# Editing a minibinder against an archaeal Lrp/AsnC regulator

How does a helical binder grip a surface that is part hydrocarbon and part exposed backbone? Nonpolar groups need close-fitting cover, while polar groups need partners to replace the water they lose. This site, on an archaeal transcription regulator of the Lrp/AsnC family, presents both. All structures and binding effects here are model predictions, and experiments might show otherwise.

Target sequence: MVVDHARLGFTNHVFMGVDALPERYLDVGKEFRKVPEIRHAWSSSGDHMFMLELLARDNDHLQDVSDRIRKIAGVTRICPAVVKEALKGEV

Starting binder, 82 residues: MSPLRRVVNQITKAYYDYLRLVKADPARATELYEEARRAMKKALDDFLRDNPGAPAIDVTMAKDYAVNLSKRLLAAYRRVLQ

In silico complex, binder last:
């Protein structure tokens, strides 16, 4: 059963691109495991080195999570995109 | 040092060597860019050849990193040409 996180009080289902200093790439990747709000993390070859899937309860929680990710040593940029409505497929 | 960390370090070194060398000699930018691009490609090719049993995730990460750093290298090179 797929849970609609927005209906359970999660207002922010977020995909986040993350870039890091080259010398920190592998270590930043390992640090994502320490952030419980990160559901999935992928390496990526698109616009960002990493793509994360996050859940946050509200905008204040999203800000807190984003700040913790930004403060991981070596992270240089984060680009969050809040997902609102599924236009195709099930979530 | 793992093979994945080694290839990541080699690609990283190629990128920072380019930045350092082109700052010292901007007139050689195209030559230095091509040398760095070849070094990144050689590092990835060597990793793949020398580690046929590497886990699939490591292969994917190495390839993605090579692409990401090649894009950074090209962007840095284009800024010198302006």

The target offers a helical patch, P22, E23, Y25 and L26, and a stretch running from S43 through a loop to M49. The binder's helix 1 lies against the patch, and its helix 3 reaches both regions. Each design is compared with the current lead, initially the starting binder. Edited positions always belong to the binder.

## R5->K/D64->N

With R5->K/D64->N, the binder is predicted to bind more tightly. On helix 1, K5 still rests against target L26, giving up arginine's salt bridge to D27 but also its proximity to the like-charged K30. On helix 3, N64 keeps the hydrogen bond to target S43 and adds one to that residue's backbone, plausibly because an amide can donate where a carboxylate cannot.

Elsewhere, binder M61 gains a backbone hydrogen bond to target Y25, and binder R72 loses contact with M49. The edits' separate contributions are unknown, and both enter the current lead.

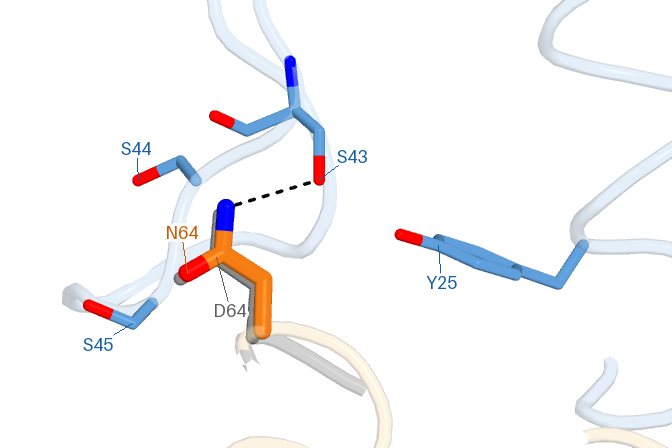
D64->N beside target Y25, S43, S44 and S45, with the old side chain gray, the new one orange and target residues blue. Here and below, any dashes link polar atoms that lie close in one sampled model; only those that persist from model to model count as bonds in the text.

## L4->V/R72->Q

The predicted effect of L4->V/R72->Q is strongly negative. In the current lead, L4 meets target L26, while R72, on helix 3, lies against P22 and hydrogen-bonds to the backbone of A20. Both replacements are shorter and may fall short of those partners, but the model cannot place this design reliably. Neither edit is kept.

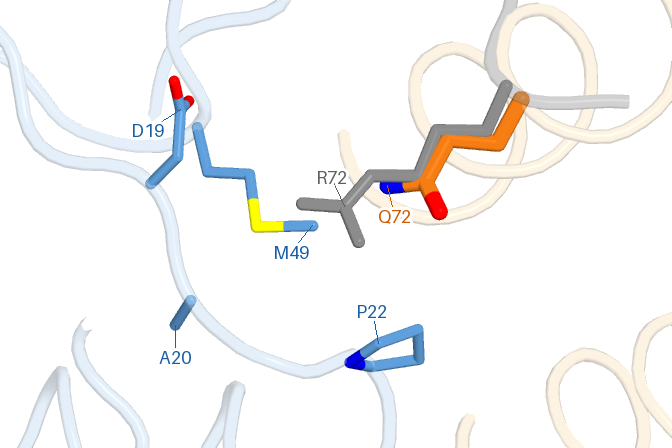
R72->Q with target D19, A20, P22 and M49.

## N64->R/Y65->D

N64->R/Y65->D is predicted to bind far worse, and its position on the target is uncertain. The edits replace the amide bonded to target S43 and the neighboring ring that covers P22, Y25 and M49. Burying aspartate there would probably be costly, and arginine may crowd the serines, but either could be responsible. The current lead stands.

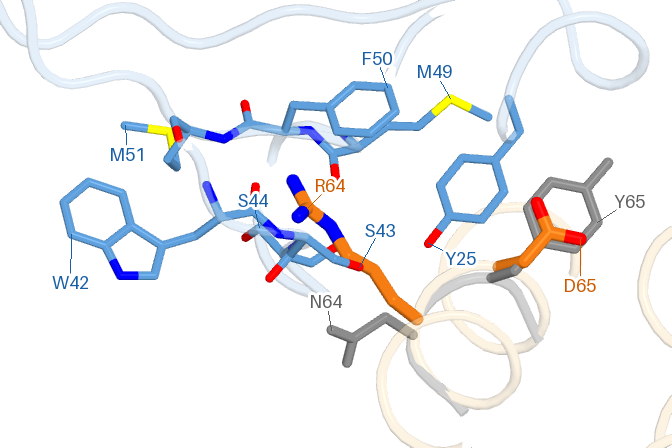
N64->R/Y65->D laid onto the earlier design's pose, with target Y25, W42, S43, S44, M49, F50 and M51.

## N68->Q

The modelled interaction gets stronger with N68->Q. This helix 3 position faces the target's loop, where asparagine hydrogen-bonds to the S44 backbone and touches M49. Glutamine retains those contacts, bonds to the backbones of G46 and H48 as well, and leans on S45. One extra methylene seems to bring the amide within reach of more of the loop. Q68 joins the current lead.

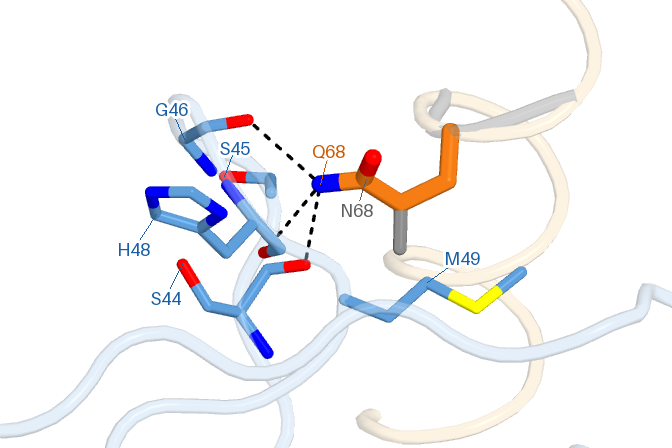
N68->Q with target S44, S45, G46, H48 and M49.

## Y15->F

Y15->F leaves predicted binding essentially unchanged. Either ring sits against target P22 from helix 1, which suggests that the hydroxyl contributes little. Binder R72 regains contact with target M49, without evident benefit. The current lead keeps Y15.

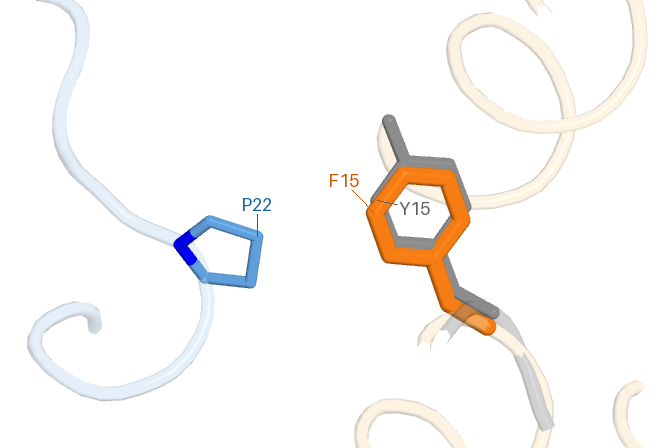
Y15->F beside target P22.

## R72->M

R72->M is predicted to bind more weakly. Methionine preserves the contact with target P22 but loses the hydrogen bond to the A20 backbone. It can imitate arginine's hydrocarbon stem but has no donor at its tip, so packing alone appears insufficient here. R72 stays.

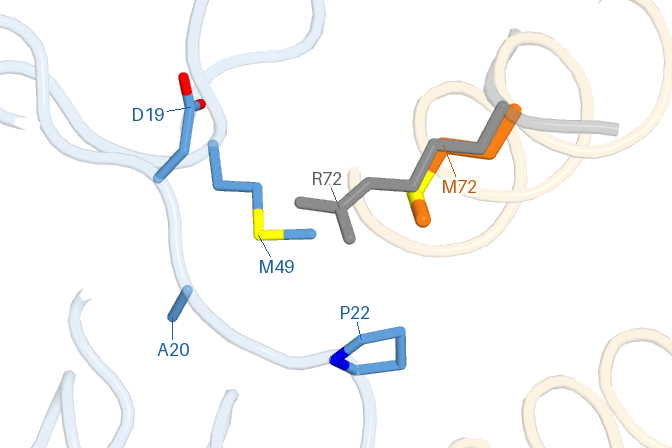
R72->M with target D19, A20, P22 and M49.

## R72->I

For R72->I, the predicted effect is negative. The short, branched side chain loses both the A20 hydrogen bond and the P22 contact, and only grazes target M49. As with methionine, the missing donor is a likely cause. The edit is set aside.

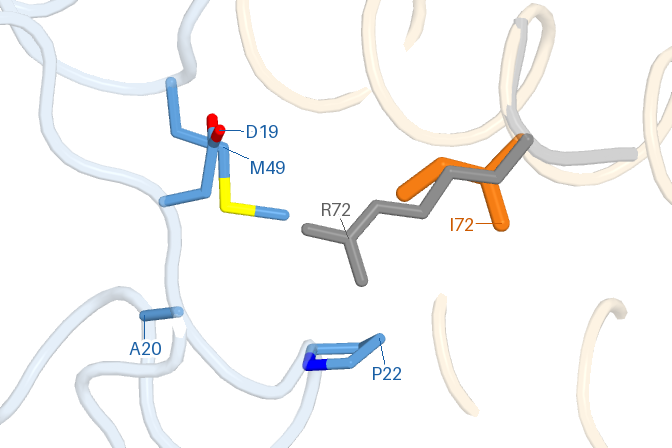
R72->I with target D19, A20, P22 and M49.

## Q68->L

The modelled interaction gets much weaker with Q68->L. Leucine touches target M49 but cannot replace glutamine's hydrogen bonds to the loop, and may leave that backbone shielded from water without a partner. The losses spread: binder Y15 and Y65 come off target P22, and binder K71 loses its bond to G46. Q68 is retained.

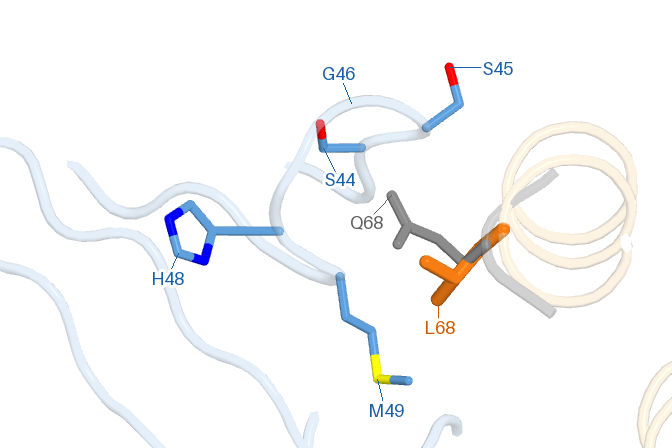
Q68->L with target S44, S45, G46, H48 and M49.

## Q68->S

Q68->S is predicted to bind much more weakly. Serine makes only glancing contact with target S44, S45 and M49, and the position's hydrogen bonds to the loop disappear. A polar group apparently helps only if it can span the gap. The current lead is unchanged.

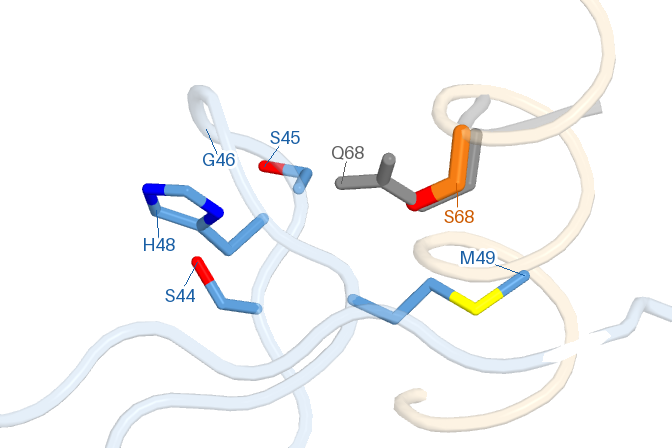
Q68->S with target S44, S45, G46, H48 and M49.

## K5->R/Y65->R

K5->R/Y65->R has a large negative predicted effect, with no dependable binding geometry. Position 5, beside target L26, returns to a residue the starting binder accommodated. Suspicion therefore falls on position 65, where a charge replaces the ring against target P22, Y25 and M49, though that edit is not tested alone. Both are dropped.

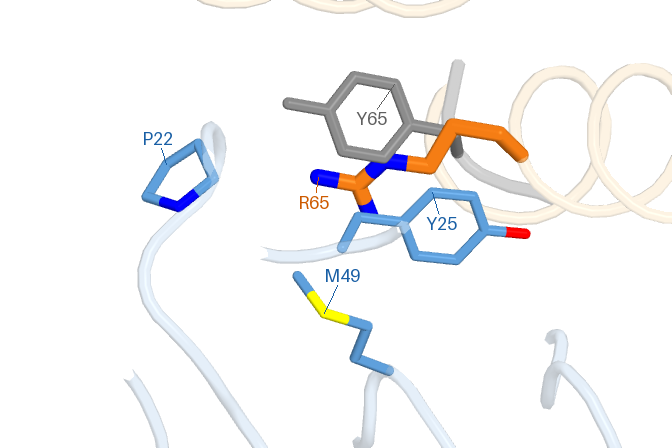
Y65->R with target P22, Y25 and M49.

## M61->S/N64->Q

With M61->S/N64->Q, the binder is predicted to bind far worse. Serine removes most of the helix 3 side chain that lies on target Y25, and glutamine lengthens an amide already in reach of S43. Lost packing or a misplaced amide could each matter, but the complex is too uncertain to tell. M61 and N64 remain.

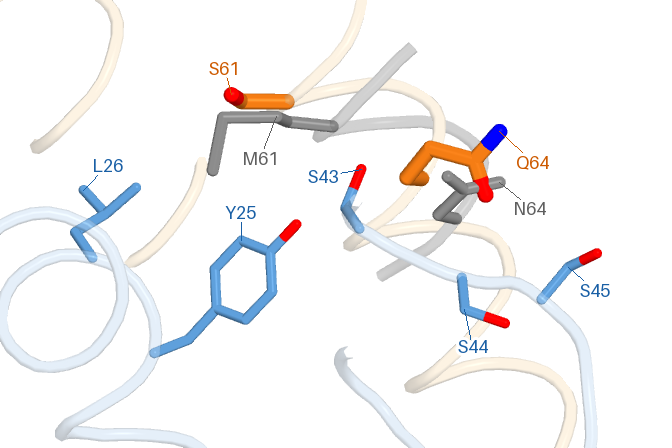
M61->S/N64->Q with target Y25, L26, S43, S44 and S45.

## Y65->F

Y65->F is predicted to bind better. Phenylalanine keeps the ring against target P22, Y25 and M49 while giving up tyrosine's hydrogen bond to the P22 backbone. The contacts alone do not explain the gain. Possibly that bond does not repay the cost of stripping water from a hydroxyl in such nonpolar surroundings. F65 becomes part of the current lead.

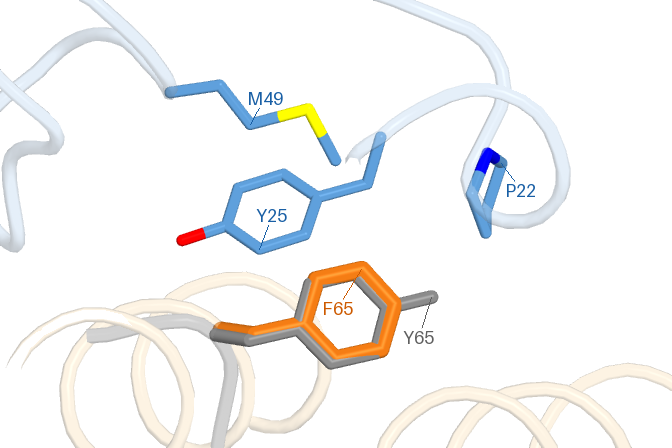
Y65->F with target P22, Y25 and M49.

## K71->I

The modelled interaction gets weaker with K71->I. From helix 3, lysine hydrogen-bonds to the backbones of target S45 and G46, whereas isoleucine merely brushes S45. A flexible chain ending in an ammonium group suits exposed carbonyls, which probably explains the difference. K71 is kept.

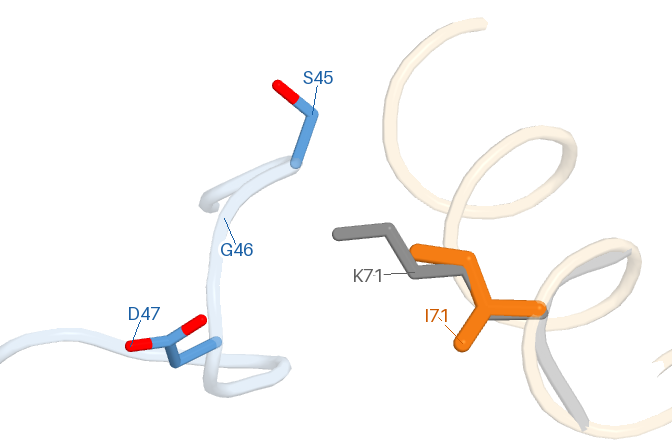
K71->I with target S45, G46 and D47.

## Y16->D/R72->S

The predicted effect of Y16->D/R72->S is strongly negative. Y16, on helix 1, covers target P22 and E23 and hydrogen-bonds to E23, while R72 reaches A20 and P22. Neither replacement holds any lasting contact, and aspartate may also be repelled by E23. Binder T12, Y15 and F65 lose their contacts with E23, P22 and M49, respectively. The damage cannot be divided between the edits, and neither goes forward.

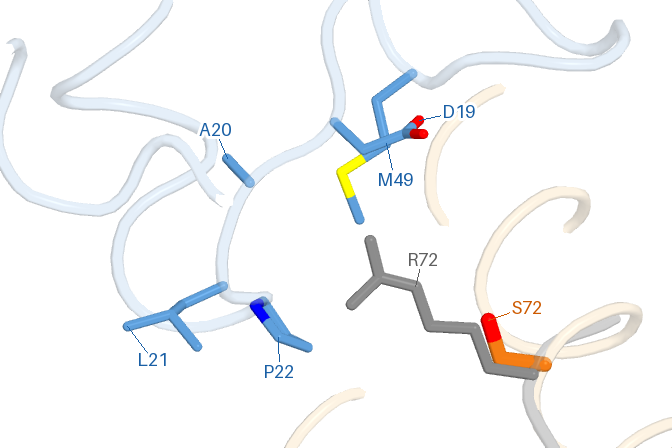
R72->S with target D19, A20, L21, P22 and M49.

## Q68->M

Q68->M is predicted to bind worse. Methionine is about as long as glutamine and fits against target S45, H48 and M49, but the backbone hydrogen bonds are gone. Its packing may explain why the penalty is milder than with leucine or serine. Together with the gain over asparagine, this suggests that the position needs both reach and an amide. Q68 stays.

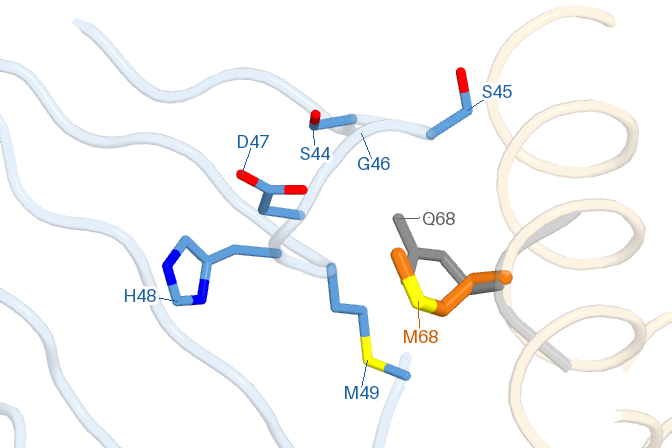
Q68->M with target S44, S45, G46, D47, H48 and M49.

## F65->L

With F65->L, the binder is predicted to bind more weakly. Leucine holds on to target Y25 but no longer reaches P22 or M49. It is nonpolar, yet seems to lack the breadth to bridge all three. The current lead keeps F65.

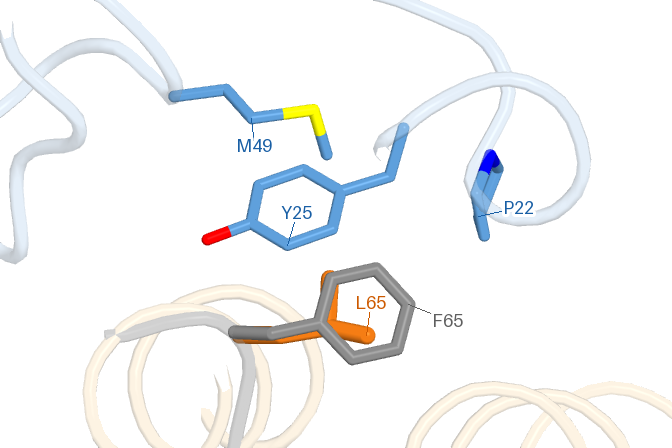
F65->L with target P22, Y25 and M49.

## L4->P/T12->M

The modelled interaction gets far weaker with L4->P/T12->M. On helix 1, M12 touches target P22 and E23 just as threonine does, while P4 nearly loses leucine's contact with L26. Proline could also disturb the start of the helix, or methionine could crowd its neighbors, and the pair does not distinguish these explanations. Both edits are discarded.

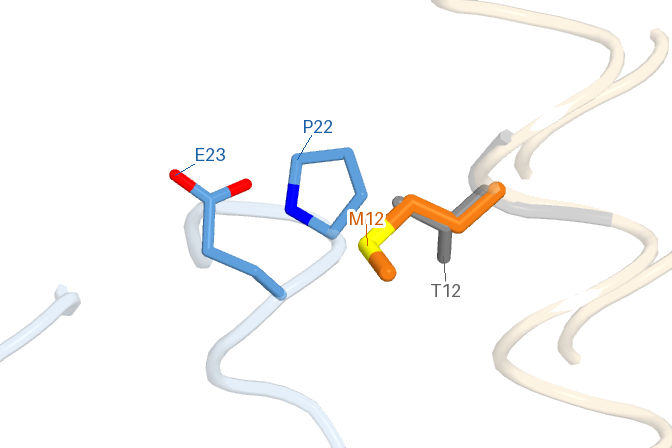
T12->M with target P22 and E23.

## F65->W

F65->W is predicted to bind much worse. Tryptophan still contacts target P22, Y25 and M49, and binder R72 even gains a salt bridge to D19. However, binder T12 and Y16 lose their packing against target E23, and Y15 leaves P22. The larger ring probably wedges helix 1 away from the target. F65 remains.

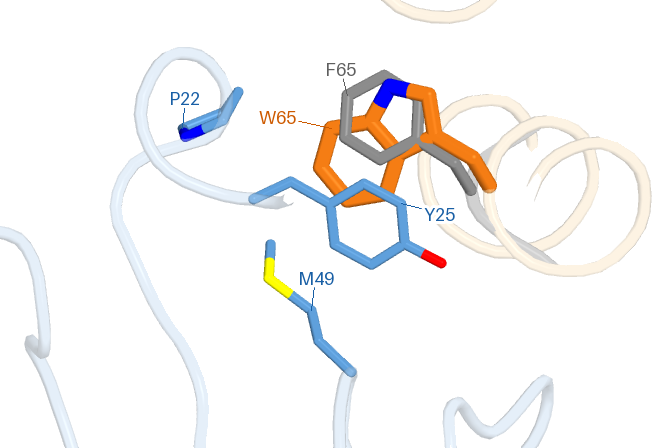
F65->W with target P22, Y25 and M49.

## The final design and what the target wants

The best design carries R5->K/D64->N/Y65->F/N68->Q. It is predicted to bind much more tightly than the starting binder, and its interface is modelled with confidence.

Final sequence: MSPLKRVVNQITKAYYDYLRLVKADPARATELYEEARRAMKKALDDFLRDNPGAPAIDVTMAKNFAVQLSKRLLAAYRRVLQ

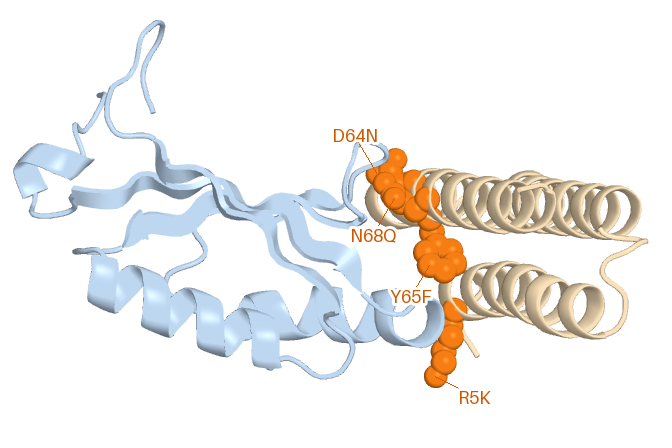
The final complex, with the target pale blue, the binder pale orange and side chains that differ from the start as orange spheres.

Against target P22, Y25 and M49, the predictions favor a plain aromatic ring of moderate size at binder position 65. Phenylalanine outperforms tyrosine, while leucine appears too small and tryptophan too large. Charged residues there fare badly, though only paired edits test them.

Toward the target's exposed backbone, the predictions favor hydrogen-bonding side chains of the right length: glutamine at binder position 68 for S44, G46 and H48, lysine at 71 for S45 and G46, and arginine at 72 for A20. Nonpolar replacements are to be avoided at all three, as is a residue as short as serine at 68.

Support for the rest comes mostly from paired edits. It points to keeping binder N64 beside target S43, M61 on Y25, L4 and K5 on L26, and T12 and Y16 on P22 and E23. Position 15 accepts either tyrosine or phenylalanine against P22. Overall, the predictions favor covering the helical patch snugly and giving nearby backbone groups polar partners that can reach them.